# Fitting a minibinder to a phage protein

A phenylalanine sits on a loop beside a stretch of β-sheet in our target, a Pseudomonadota protein of the N4 Gp49/phage Sf6 gene 66 family. Facing it is a helical minibinder of 78 residues, whose variants we compare in turn with the best design so far. All structures and binding effects here come from computation, not measurement.

Target sequence, possibly a single domain: MTNESEIEAEIQATGKTAPRLTPDAIDATIVSEMYHVFPGTTLTICALTLRNGYIVTGESAAASPENFDANIGRKIARDNARNKIWGLEGYLLRERLSQV

Starting binder: GELSPAARAEAEQLLRIYRDFAQSFVEQARSTDSEGRIQNKVNILEMLVRAEAGEPEAHQIFQDALDAVRRRLAEVRQ

This is the structural model for those sequences.
Amino acid sequence: MTNESEIEAEIQATGKTAPRLTPDAIDATIVSEMYHVFPGTTLTICALTLRNGYIVTGESAAASPENFDANIGRKIARDNARNKIWGLEGYLLRERLSQV
Amino acid sequence: GELSPAARAEAEQLLRIYRDFAQSFVEQARSTDSEGRIQNKVNILEMLVRAEAGEPEAHQIFQDALDAVRRRLAEVRQ
């Protein structure tokens, strides 16, 4: 089990290299997902609920109705919501490491 | 009544998601000075207000957010 001593030693030894989040760690924060396409539009929203109860949302819209694809819309909306987790988790990681 | 308990719970959960989505748009608009990014959020909220015109609670959620984002847009243009 990695402990705070190992993290602290890594900071001391590598002061120019920030720890990195992995895609697997980001995906592990997600506990549920929900999708909705608004009637009469090409707008899809995705809501991802995180393990702490926080919700991130993302959206997609096709420029023209004939290019709308429900599977692509959901994928884009999900990716947009998921990208917000990177920023949140990055901030939390920096905050945790700054506490000595 | 007209909705089963399960359908009512689903509708209530959808409204919670709508509130969180709308608040996220307001927060994003407030966190940028980019007129173009704020205008894009206005355009999406106008679409949502029209799409939910027949659903009073959802309509109000998106209308309140639209009003807030429009105020932010006016601030940036000043």

## L48→Y

Problem: Could you tell me whether L48→Y is likely to hurt the interaction?

Solution: Yes, it is predicted to hurt. On binder helix 2, leucine rests against target F38 and L43. Tyrosine yields no reliable pose, so crowding by its ring is only an inference.

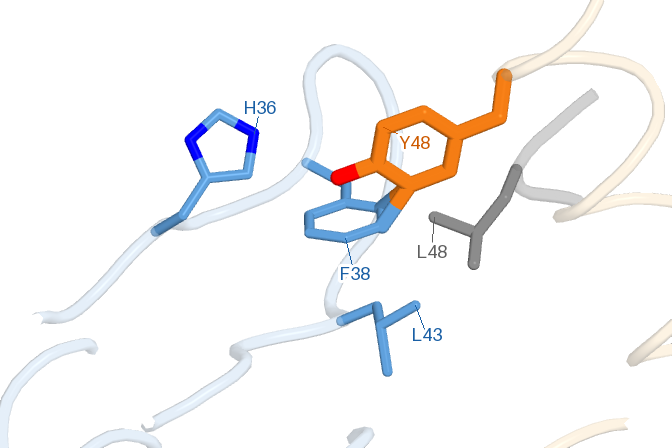
L48→Y, with the old side chain gray, the new one orange, and target H36, F38 and L43 blue. Here and below, any dashes link polar atoms that lie close in one sampled model; the text goes by what most predictions agree on, which may be fewer bonds.

## Y18→S

Problem: Does the Y18→S variant show enhanced predicted affinity?

Solution: No, comparable. This helix 1 tyrosine hydrogen-bonds to target H36 and lies against H36, F38 and I45. The serine variant cannot be placed confidently, and the contacts do not explain the tolerance. Tyrosine stays.

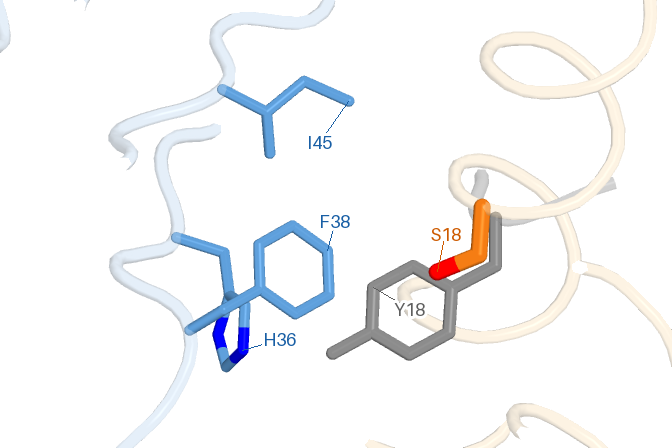
Y18→S beside target H36, F38 and I45.

## M47→Y

Problem: Does M47→Y strengthen binding in the model?

Solution: No, predicted binding gets weaker. Methionine on helix 2 meets target T41. A rigid ring may suit that loop less well than a flexible chain, though the variant's placement is uncertain.

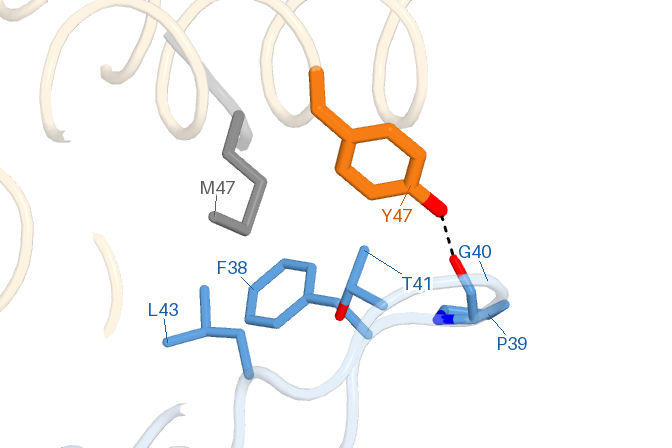
M47→Y near target F38, P39, T41 and L43.

## L14→S

Problem: Is L14→S likely to hurt the interaction?

Solution: Yes, the prediction worsens. Leucine on helix 1 only grazes target M34, and serine gives no dependable pose. Perhaps serine, a poorer helix former, unsettles the binder itself.

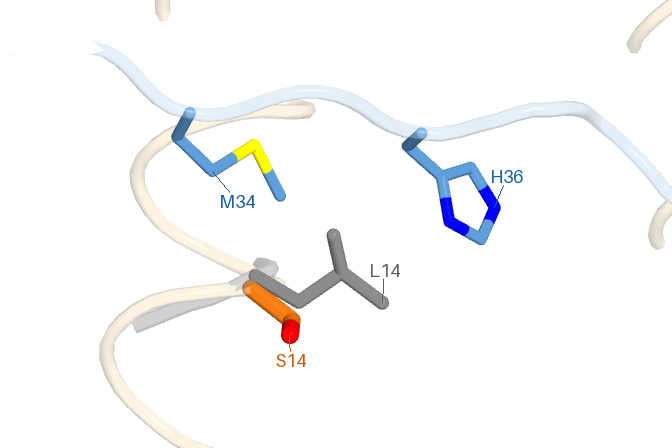
L14→S overlaid on the earlier design's pose, with target M34 and H36.

## F21→N

Problem: Does F21→N enhance computed affinity over the best design so far?

Solution: No, it diminishes it. From helix 1, phenylalanine spans target I45, T57 and E59. Small, polar asparagine probably cannot cover that much sheet, although its own contacts are unresolved.

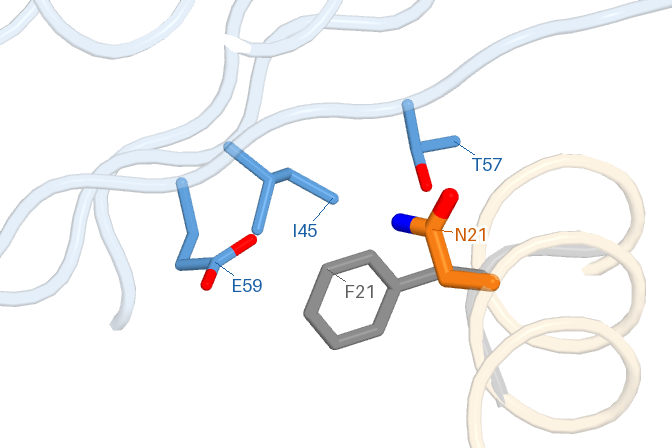
F21→N overlaid on the earlier design's pose, with target I45, T57 and E59.

## D20→A

Problem: Does D20→A strengthen binding to the target?

Solution: Yes, predicted binding strengthens. Aspartate on helix 1 hardly reaches target I55, whereas alanine settles against it, and binder Q13 gains contact with target M34. A methyl group plausibly suits the oily isoleucine better than a charge that needs water. We carry A20 forward.

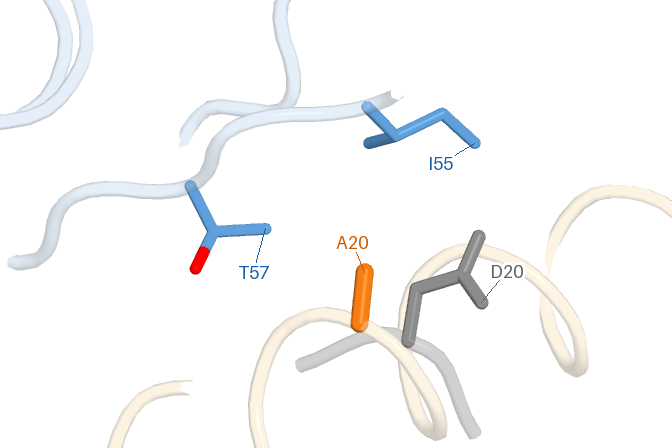
D20→A beside target I55 and T57.

## F25→L

Problem: Would you expect F25→L to hurt the interaction?

Solution: No, the modelled interaction stays about the same. Phenylalanine on helix 1 leans on target E59, while leucine just brushes it, and binder Q13 leaves target M34. These contacts apparently add little. We keep F25.

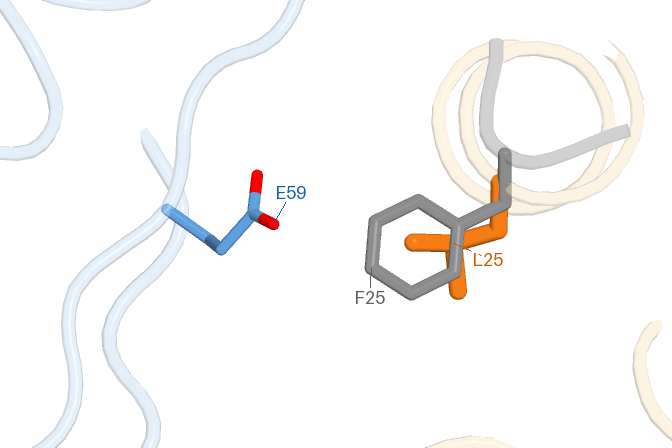
F25→L beside target E59.

## I17→V

Problem: Does the I17→V variant show higher predicted affinity?

Solution: No, comparable. Isoleucine on helix 1 touches target M34 and A47. Valine, one carbon smaller, keeps only A47, and binder Q13 also loses M34, suggesting that covering this methionine is not decisive. I17 remains.

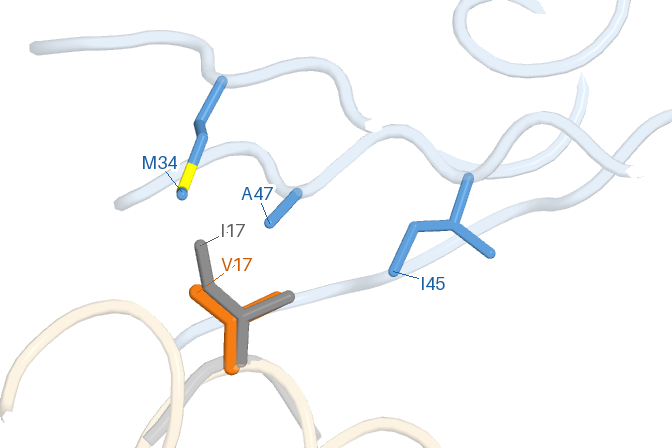
I17→V with target M34, I45 and A47.

## L48→F

Problem: Does L48→F strengthen binding?

Solution: No, computed binding weakens. Leucine's fit against target F38 and L43 gives way to an uncertain pose. Phenylalanine lacks tyrosine's hydroxyl yet also loses ground, which points to ring bulk as the likely difficulty.

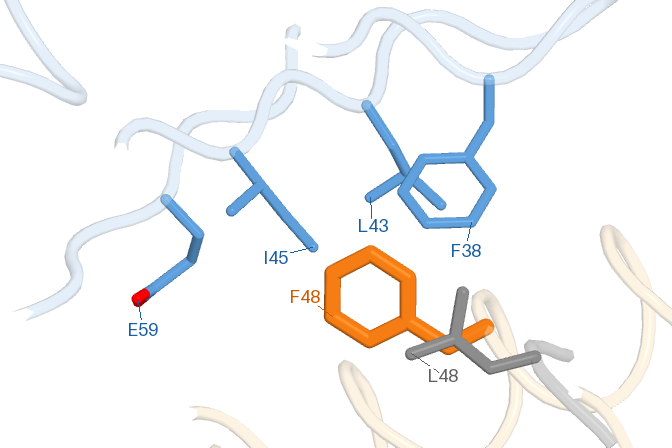
L48→F among target F38, L43, I45 and E59.

## G1→S

Problem: Could you say whether G1→S is likely to hurt the interaction?

Solution: No, the predicted interaction is much the same. At the binder's N-terminus, neither residue makes lasting contact with the target. Glycine stays.

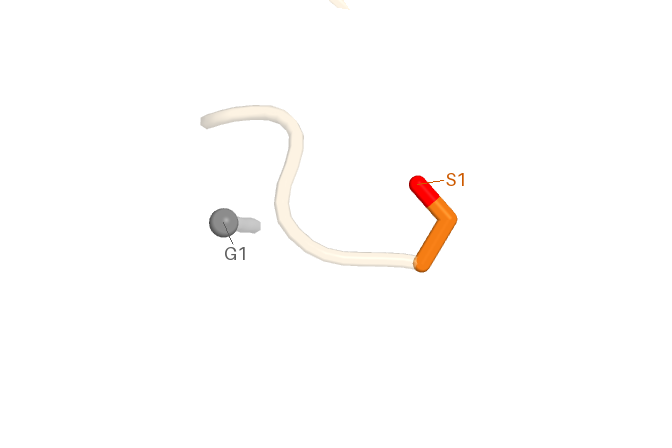
G1→S, with the old binder overlaid on the new pose and no target residue near enough to draw.

## L48→A

Problem: Does L48→A enhance affinity over the best design so far?

Solution: Yes, predicted affinity is greatly enhanced. Alanine gives up target L43 but keeps F38, which binder A51 now touches too. A small side chain may let helix 2 settle closer to that ring, consistent with the poorer results for both aromatics. A48 is carried forward with A20.

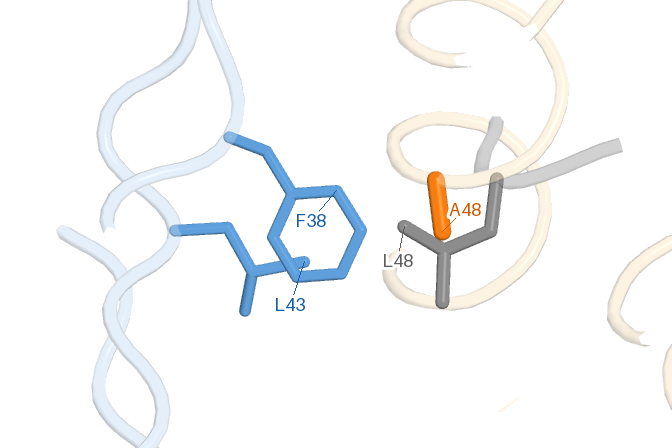
L48→A beside target F38 and L43.

## F62→Y

Problem: Does F62→Y strengthen binding?

Solution: No, modelled binding gets far weaker. Either ring reaches target F38 from helix 3. Binder A51 gains target P39 and binder E52 hydrogen-bonds to target H36, but binder Y18 loses F38. The added hydroxyl may disturb a snug, nonpolar cluster.

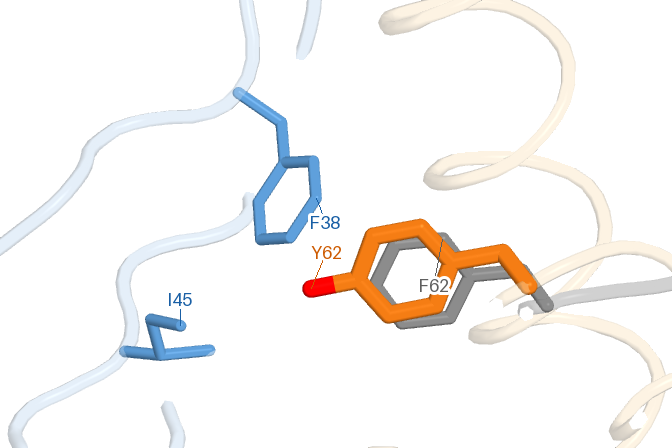
F62→Y with target F38 and I45.

## F25→H

Problem: Is F25→H likely to hurt the interaction?

Solution: Yes, it is expected to hurt. Histidine replaces packing against target E59 with a hydrogen bond, while binder F21 gains target F38 and binder I44 gains E59. Since leucine is tolerated here, the cost may lie in drawing a polar ring out of water.

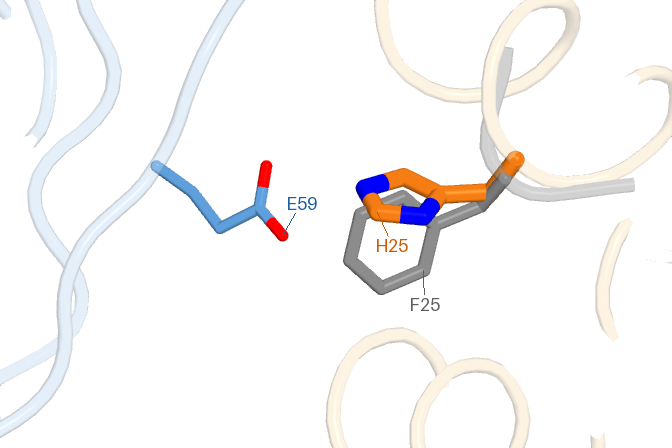
F25→H beside target E59.

## Q28→E

Problem: Does the Q28→E variant show enhanced predicted affinity?

Solution: Yes, enhanced. Glutamine on helix 1 scarcely meets K84, on a target helix. Glutamate is similar in size but negative, and forms a salt bridge with that lysine, the likely source of the gain. E28 joins A20 and A48.

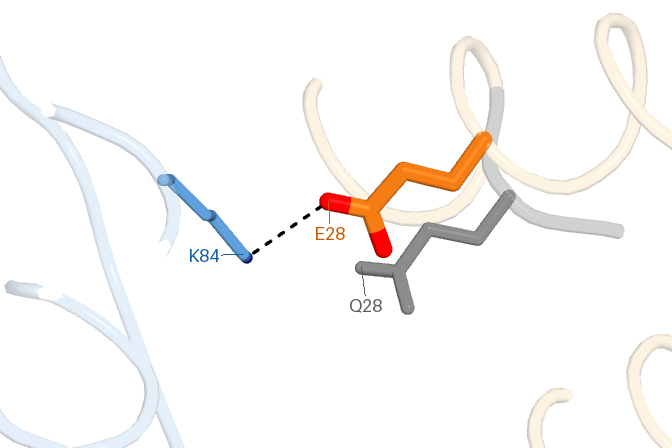
Q28→E beside target K84.

## F62→W

Problem: Does F62→W strengthen binding?

Solution: No, predicted binding falls sharply. Tryptophan still touches target F38, and binder S24 gains a hydrogen bond to target K84, so the contacts leave the drop unexplained. Taken with tyrosine, it suggests there is little room beyond a phenyl ring.

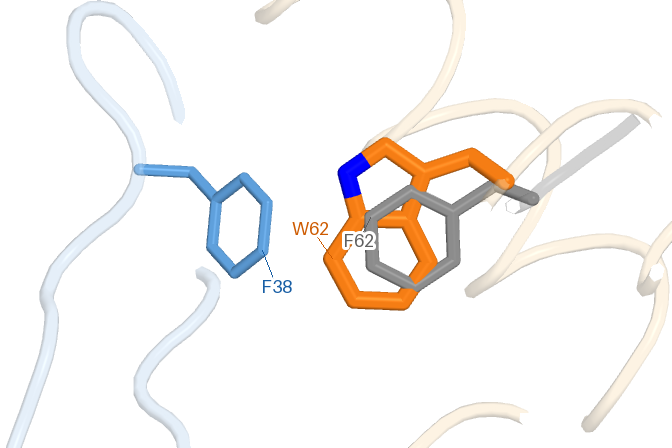
F62→W beside target F38.

## A51→F

Problem: Would you expect A51→F to hurt the interaction?

Solution: Yes, the computed harm is large. On helix 2, alanine touches target F38, and phenylalanine adds target P39. However, binder Y18 loses target I45 and binder E52 loses F38, as though the ring props the surfaces apart.

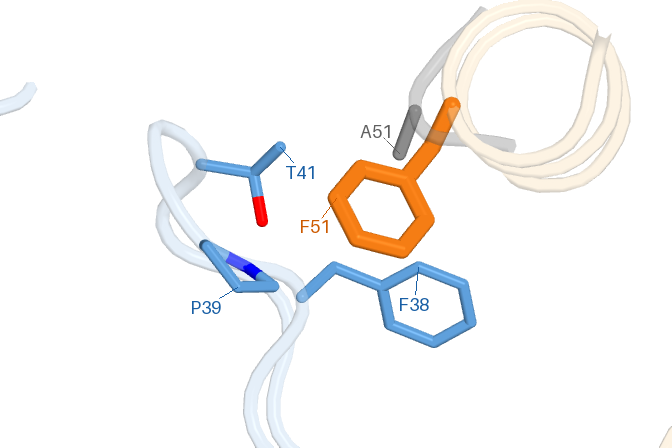
A51→F near target F38, P39 and T41.

## F21→R

Problem: Does F21→R enhance predicted affinity?

Solution: No, it greatly diminishes it. Phenylalanine now covers target F38, I45, T57 and E59. Arginine lies along target I45, T57 and G58, hydrogen-bonds to T57 and its backbone, and forms a salt bridge with E59, as does binder K41. But it abandons F38 and brings positive charge near target K84, while binder Y18 loses I45. As with asparagine, polarity seems a poor substitute for a broad nonpolar face.

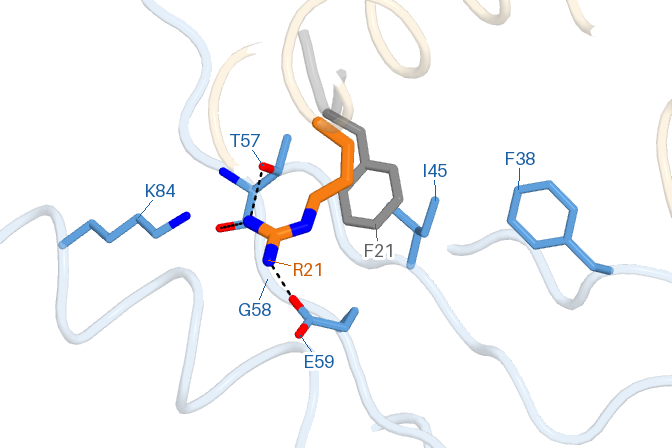
F21→R among target F38, I45, T57, G58, E59 and K84.

## What this target wants

The best design overall combines D20→A, L48→A and Q28→E, and is predicted to bind far better than the start.

Its sequence: GELSPAARAEAEQLLRIYRAFAQSFVEEARSTDSEGRIQNKVNILEMAVRAEAGEPEAHQIFQDALDAVRRRLAEVRQ

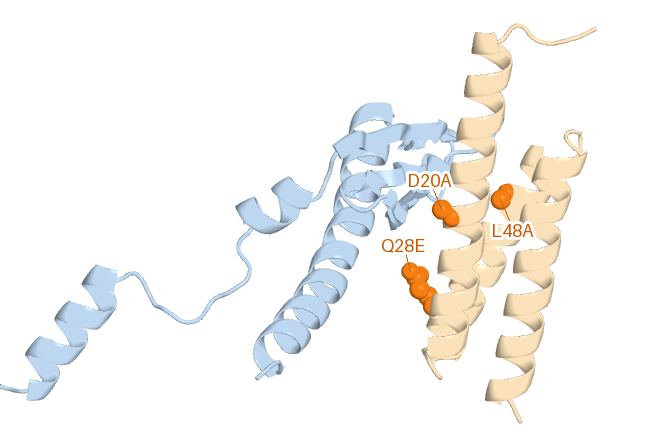
The whole complex, with the target pale blue, the binder pale orange and the mutated side chains as orange spheres.

The predictions favor a close, mostly nonpolar enclosure of target F38, built from binder Y18, F21, A48, A51, E52 and F62. They prefer alanine at 48 and 51, and phenylalanine at 21 and 62. Along helix 1, they favor alanine at 20 against target I55, a nonpolar residue at 25, and glutamate at 28 opposite target K84. Binder positions 17 and 18 contact the sheet but tolerate the smaller residues tried.

They disfavor aromatic rings at binder positions 47, 48 and 51, larger rings at 62, and the polar replacements tried at 14, 21 and 25. Extra hydrogen bonds alone are no guide: on this surface, the predictions favor side chains that fit the space and match their neighbors' chemistry.